A minibinder against POP5

The target is ribonuclease P/MRP protein subunit POP5 from Myxinidae.

Target sequence: MVRLKNRYVLCVVRGGDLALRALSPSAVHKTLSHTLQAQHGVYGQARCLIGMTVFYVNMKTGVVIVRVRKDSLSLLSSALPFVSNVGYPPNRVPCHLQTLHVGGSIRSCQKFLIEYHRKTLQSQLAACVTNEERQRVRAAITSTCFSIGPDKDVDADLDLGSD

Starting binder sequence: GSSSEESRARFEAAKRAAEEAIERGDKERAFRAVDEMVDIIEESDDMSDEDMRTAIYLHEQAIERLS

Predicted structure:
Amino acid sequence: MVRLKNRYVLCVVRGGDLALRALSPSAVHKTLSHTLQAQHGVYGQARCLIGMTVFYVNMKTGVVIVRVRKDSLSLLSSALPFVSNVGYPPNRVPCHLQTLHVGGSIRSCQKFLIEYHRKTLQSQLAACVTNEERQRVRAAITSTCFSIGPDKDVDADLDLGSD
Amino acid sequence: GSSSEESRARFEAAKRAAEEAIERGDKERAFRAVDEMVDIIEESDDMSDEDMRTAIYLHEQAIERLS
Repeated sequence: MVRLKNRYVLCVVRGGDLALRALSPSAVHKTLSHTLQAQHGVYGQARCLIGMTVFYVNMKTGVVIVRVRKDSLSLLSSALPFVSNVGYPPNRVPCHLQTLHVGGSIRSCQKFLIEYHRKTLQSQLAACVTNEERQRVRAAITSTCFSIGPDKDVDADLDLGSD
Repeated sequence: GSSSEESRARFEAAKRAAEEAIERGDKERAFRAVDEMVDIIEESDDMSDEDMRTAIYLHEQAIERLS
């Protein structure tokens, strides 16, 4: 049996809690299908949809993995920046997709997810306004067994967070 | 690897080990079991899309519940 070469496009949904709650494999697939048609016409849409699967959706983190044929990867990747909403009428919710990683295997995606969660927690620490927020984030980072960046000058971090 | 029956049995055992480790809060065992699931998928020609989704799902569960 000949296996088709696939790529796993790992994205995160940005748009707040309402966008995350609108996520499902079917809602994301419909959004992608519509965006592909708008960007590449009906023929380009049809080409990309052959073998395209919304492989995984996590409503808590906004992580979405789309499997697509390698030959169609450029059609999907060029359309992704133009996603502007998710959901079903009348409850479409504004959002965008940030492509984080393109992998050829599940292990590649799993390795990326560990690092992504670590970097996300480090970014949250840098944005903290209060010492209580910092302590919560540090505890979360410690439980993932990853170190954070330098903990120098906590008051300077408060100035960054005041913006 | 060996036979497809052996690969399936190894995969299902690793899946149960991951599920048990997540339920018990044993982070190290959970990630080791998920890594084994993925190793079996990569070694075998007869693993399905559902097997792949299960491995990713349990990996995310381990991150979410145990981190």

Nothing here was tested at the bench: all structures and all changes in binding are a model's predictions.

The first design applies Glu42→Phe/Asp45→Pro/Met47→Arg/Glu60→Ile to the starting binder, the initial incumbent, and computed binding goes down. The variant cannot be placed reliably on the target. Binder Glu42 had formed a salt bridge with target Arg107, and Glu60 a hydrogen bond with target Asn58. Hydrophobic side chains can make neither, though the loop replacements at 45 and 47 may also matter.

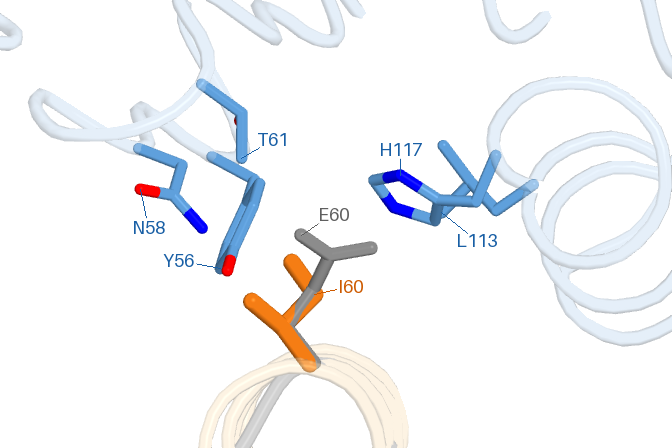
Glu60→Ile near target Tyr56, Asn58 and Leu113, with the old side chain gray, the new one orange and target residues blue. Each close-up shows one of several predicted models, with close polar atoms joined by dashes; the text counts only contacts that most of the models share.

With Glu42→Thr/Met52→Trp/Glu60→Tyr/Ser67→Gln, computed binding goes down, and no dependable pose emerges. The same two binder carboxylates are removed. In addition, a bulky indole replaces the flexible Met52, which lay against target Phe55 and Ile106, so crowding is a possible contributor.

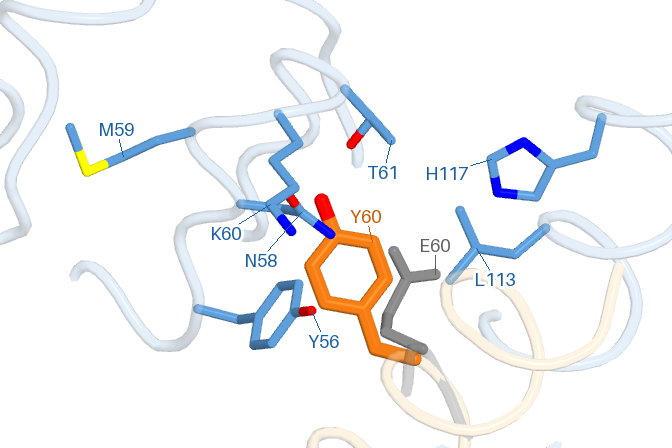
Glu60→Tyr, overlaid on the incumbent's pose, near target Tyr56, Asn58 and His117.

Computed binding goes down for Asp39→Trp/Arg53→Trp/Ile63→Thr/Ser67→Met. Binder Asp39 had paired with target Arg107, while Arg53 and Ile63 rested on target Phe55 and His117 respectively. The design gives up a charge pair and reshapes both packing sites, but its position is too uncertain to show which matters.

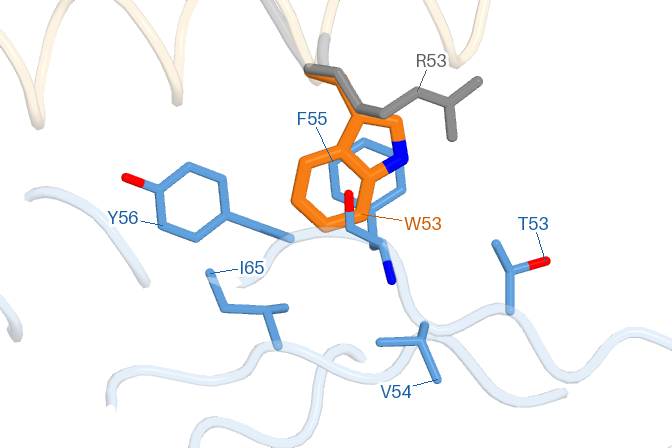
Arg53→Trp, overlaid on the incumbent's pose, near target Val54, Phe55 and Tyr56.

Glu42→Ile/Asp45→Tyr/Ile56→Val/Ser67→Asp makes computed binding go down, leaving the binding mode unresolved. Ile56, on the binder's third helix, had nestled among target Phe55, Tyr56, Ile65 and Ile106. Valine is one carbon smaller and may fill this hydrophobic patch less well, while isoleucine at 42 cannot keep the salt bridge to target Arg107.

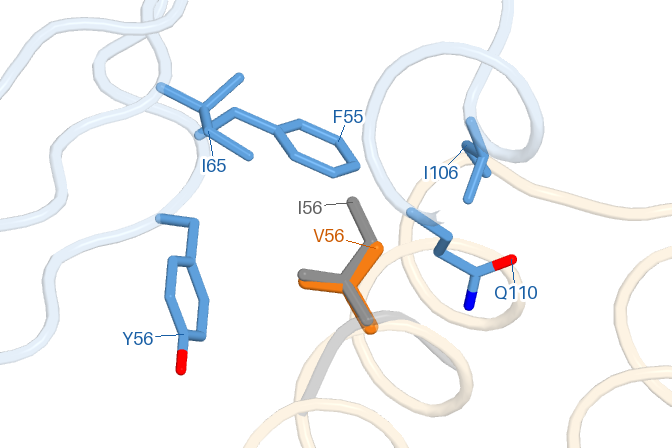
Ile56→Val, overlaid on the incumbent's pose, near target Phe55, Tyr56, Ile65 and Ile106.

On its own, Ser67→Gln makes computed binding go up, and this design becomes the incumbent. The binder's C-terminal serine had made a backbone hydrogen bond to target Ser143, whereas the glutamine has no persistent partner. The contacts do not explain the gain.

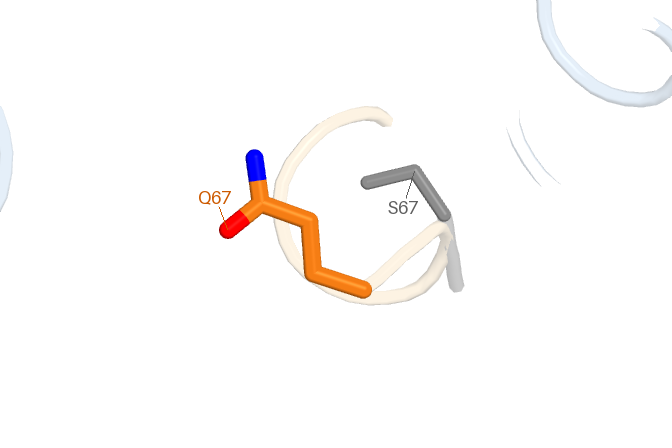
Ser67→Gln, with the old binder overlaid on the new pose and no target residue close enough to draw.

For Asp49→Glu/Glu60→Ser/Glu64→Met/Leu66→Arg, computed binding goes down sharply, with no trustworthy pose. All four sites on the binder's third helix had touched the target. Methionine cannot maintain Glu64's salt bridge to target Lys60, and serine may be too short to reach target Asn58. The acid paired with target Arg67 also lengthens, and a charge replaces the leucine beside target Ser143 and Thr144.

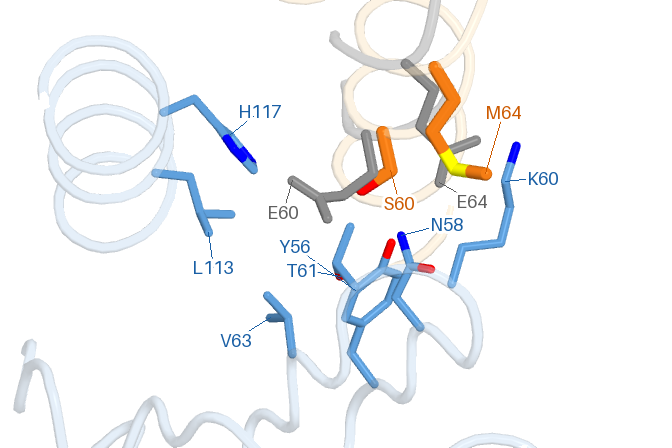
Glu60→Ser and Glu64→Met, overlaid on the incumbent's pose, near target Tyr56, Asn58 and Lys60.

Computed binding goes down steeply with Asp35→Gln/Asp49→Glu/Tyr57→Asn/Glu60→Lys, and the binder's placement becomes uncertain. Glutamine lacks the charge that paired binder Asp35 with target Arg107, and lysine reverses the charge beside target Asn58. Either could be costly, although the other replacements cannot be excluded.

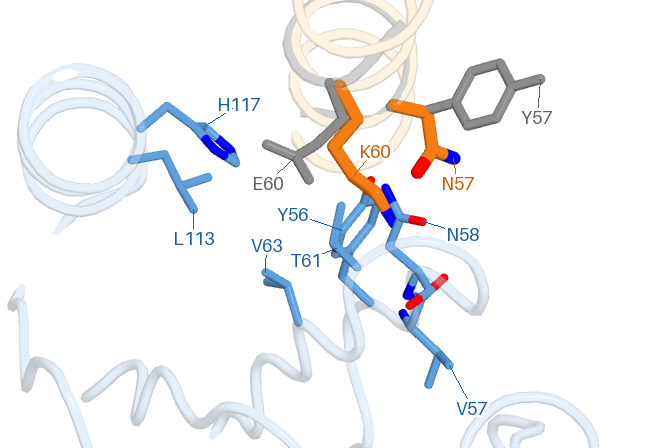
Glu60→Lys and Tyr57→Asn, overlaid on the incumbent's pose, near target Tyr56, Asn58 and Thr61.

His59→Met leaves computed binding about level, so the incumbent stays. The binder's histidine lay against target Gln110 and Ile114. In a different pose, the methionine meets target Ile114, His117, Arg118 and Leu121, apparently exchanging one packing arrangement for a comparable one.

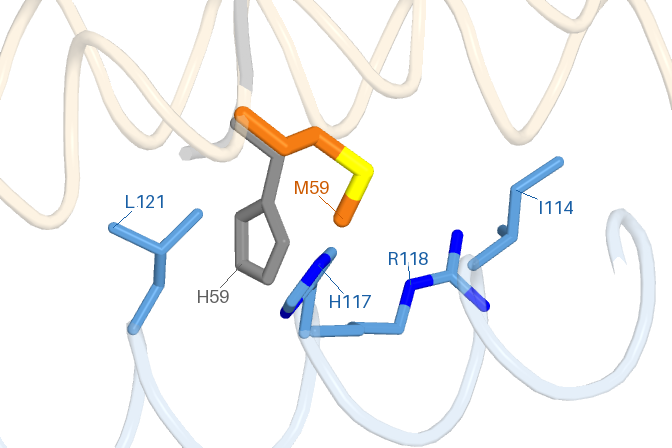
His59→Met, with the old binder overlaid on the new pose, near target Ile114, His117, Arg118 and Leu121.

After Asp49→Asn, computed binding goes down sharply, and no convincing pose remains. Binder Asp49 had packed against target Phe55 and formed a salt bridge with target Arg67. Asparagine has nearly the same shape but is neutral, so the comparison points to the negative charge as important here.

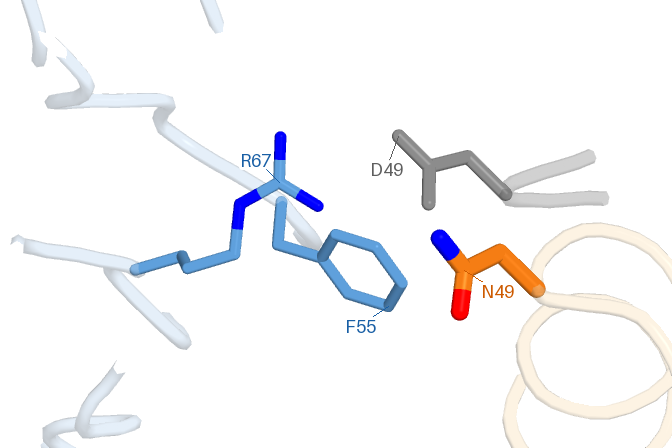
Asp49→Asn beside target Phe55 and Arg67.

With Gly1→Ser/Met52→Gly, computed binding goes up sharply, giving a new incumbent. Binder position 1 has no lasting target contact before or after. Gly52 only grazes target Phe55 and Ile106, where methionine had packed, yet the pose shifts and new contacts appear. Binder His59 hydrogen-bonds to the backbone of target Gln110, and binder Glu60 both packs against and hydrogen-bonds to target Thr61. Removing bulk may let the helix settle more favorably, although neither replacement is tried alone.

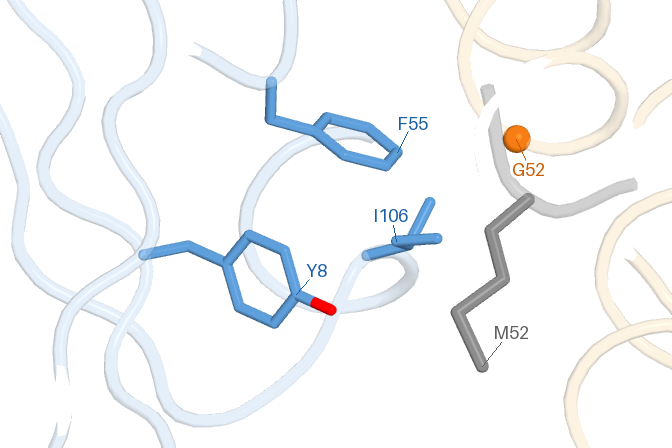
Met52→Gly near target Tyr8, Phe55 and Ile106.

Arg53→Ile makes computed binding go down by a wide margin. Isoleucine still packs against target Phe55, but the arginine's hydrogen bond to that residue's backbone is gone. Binder Glu42 also loses its salt bridge to target Arg107, and binder His59 its bond to target Gln110. The arginine seems to help position the whole binder in a way that packing alone does not.

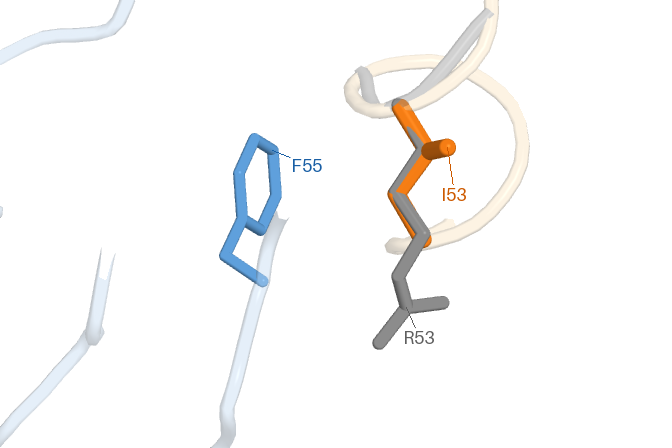
Arg53→Ile, with the old binder overlaid on the new pose, beside target Phe55.

Computed binding goes down steeply when Glu60→Ile is made alone, and the complex has no well-supported pose. In the incumbent, binder Glu60 hydrogen-bonds to target Tyr56, Asn58, Thr61 and His117, while also packing against target Val63 and Leu113. Isoleucine offers only hydrocarbon and would leave those polar partners unsatisfied. This may also account for part of the first design's decline.

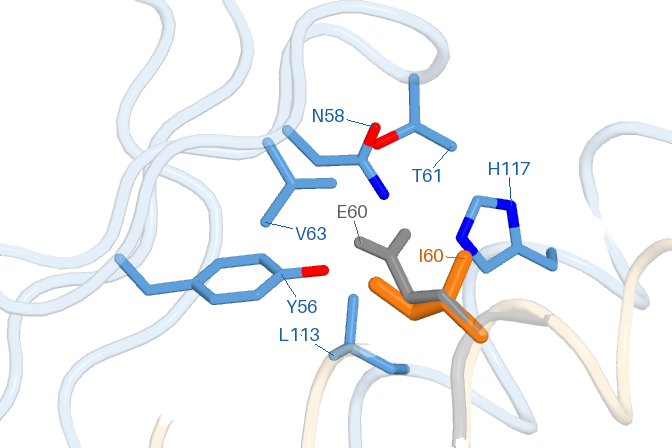
Glu60→Ile, overlaid on the incumbent's pose, among target Tyr56, Asn58, Thr61 and His117.

For Lys27→Phe/Ile56→Leu/His59→Leu/Ile63→Phe, computed binding goes up, and the design takes over as incumbent. In a shifted pose, binder Leu56 keeps its packing and adds a backbone hydrogen bond to target Tyr56. Binder Leu59 gives up the histidine's hydrogen bond but still covers target Gln110, Leu113 and Ile114. Binder Phe63 leaves target Leu113, keeps Ile114 and His117, and reaches Leu121 and Thr144. On the binder's second helix, Phe27 only brushes target Ser143, but Phe31 now packs against target Ser143 and Thr144. Broader hydrophobic coverage is a plausible explanation, with the credit belonging to the set.

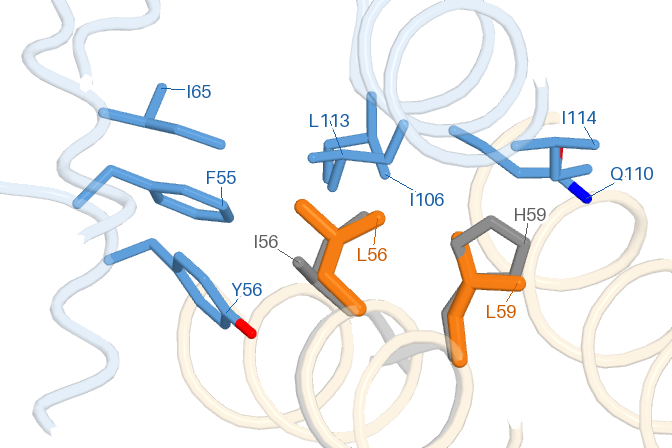
Ile56→Leu and His59→Leu, with the old binder overlaid on the new pose, near target Tyr56, Ile106, Gln110 and Ile114.

With Asp35→Glu/Ile41→Leu, computed binding goes down sharply. Binder Asp35 had formed a salt bridge with target Arg107 and a hydrogen bond with target Gln110; the longer glutamate makes neither and lies against target Phe146. Binder position 41 just skims target Ile106 in both forms. The likelier cause is therefore at 35, where keeping the charge appears insufficient without the proper reach.

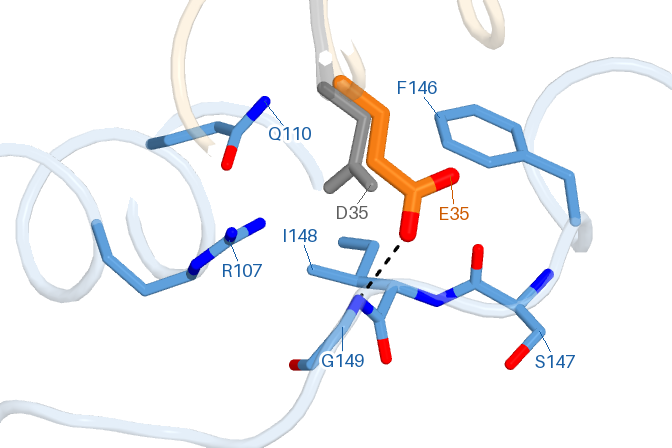
Asp35→Glu near target Arg107, Gln110 and Phe146.

Val34→Gln/Leu59→Val/Phe63→Pro/Gln67→Trp makes computed binding go down heavily. Proline, which tends to disrupt helices, keeps none of binder Phe63's contacts, and the smaller Val59 no longer packs on target Gln110. Binder Trp67 finds target His117 and Thr120, but the pose shifts and binder Glu42 loses its salt bridge to target Arg107. The new packing apparently cannot compensate.

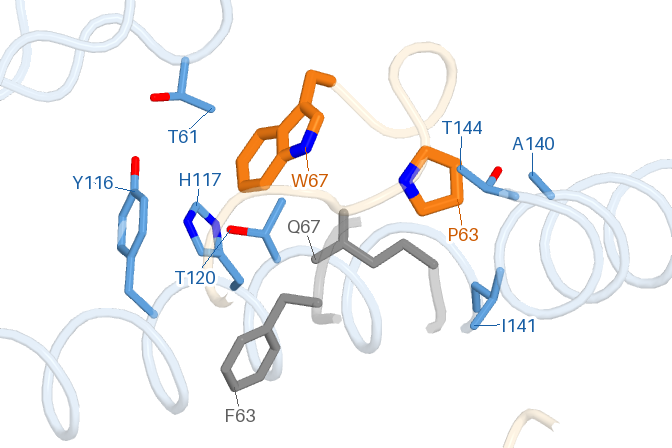
Phe63→Pro and Gln67→Trp, with the old binder overlaid on the new pose, near target His117, Thr120 and Thr144.

Computed binding goes down with Glu28→Leu/Asp39→Pro/Ile41→Leu/Leu66→Ile. Binder Leu28 gains packing on target Ser143 and Phe146, and Ile66 adds target Leu121. However, binder Pro39 can only rest against target Arg107, where aspartate had paired with it. Binder Glu42's salt bridge to that arginine and binder Asp35's bond to target Gln110 also disappear. These polar losses probably outweigh the added hydrophobic contact.

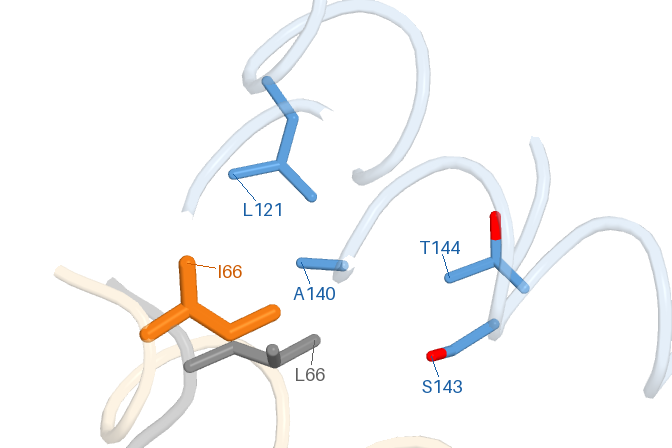
Leu66→Ile near target Leu121, Ala140, Ser143 and Thr144.

Under Phe31→Ile/Glu42→Asp/Gly52→Ala/Leu59→His, computed binding goes down. The shortened binder Asp42 hardly reaches target Arg107, and the salt bridge is lost. Binder Ile31 moves to target Phe146, leaving binder Phe27 to cover target Ser143 and Thr144. Binder Ala52 packs on target Phe55 and Ile106, and His59 keeps the leucine's neighbors, but binder Asp35 and Leu56 lose their hydrogen bonds. Weaker polar anchoring may explain the decline.

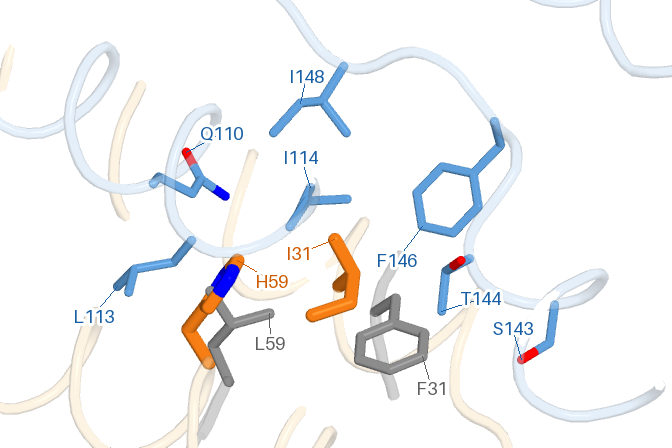
Leu59→His and Phe31→Ile near target Gln110, Ile114, Thr144 and Phe146.

The best design overall is the thirteenth, which carries Gly1→Ser/Lys27→Phe/Met52→Gly/Ile56→Leu/His59→Leu/Ile63→Phe/Ser67→Gln. Its computed binding is far above that of the start, and its interface is predicted with confidence.

Final binder sequence: SSSSEESRARFEAAKRAAEEAIERGDFERAFRAVDEMVDIIEESDDMSDEDGRTALYLLEQAFERLQ

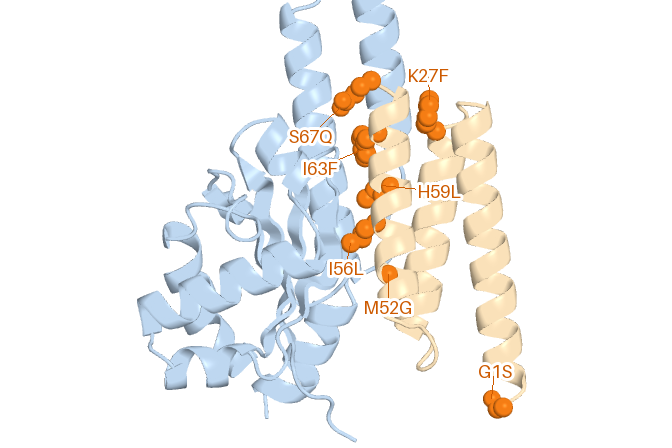
The final complex, with the target pale blue, the binder pale orange and side chains that differ from the start as orange spheres.

The predictions favor a hydrophobic center held by well-placed polar anchors. Single replacements give the clearest support to binder Asp49, opposite target Arg67; binder Arg53, bonded to the backbone of target Phe55; and binder Glu60, among target Tyr56, Asn58, Thr61 and His117. Combined replacements also suggest keeping binder Asp35, Asp39 and Glu42, at their present lengths, around target Arg107, and binder Glu64 opposite target Lys60.

For packing, the favored binder has leucines at 56 and 59 over target Tyr56, Ile106, Leu113 and Ile114, phenylalanine at 63 against target His117 and Leu121, and phenylalanine at 31 against target Ser143 and Thr144. It leaves room at 52 with glycine. These choices are supported as a combination rather than one by one. The predictions argue against neutralizing the acids, exchanging polar anchors for hydrophobic side chains, and putting proline into the contacting helices.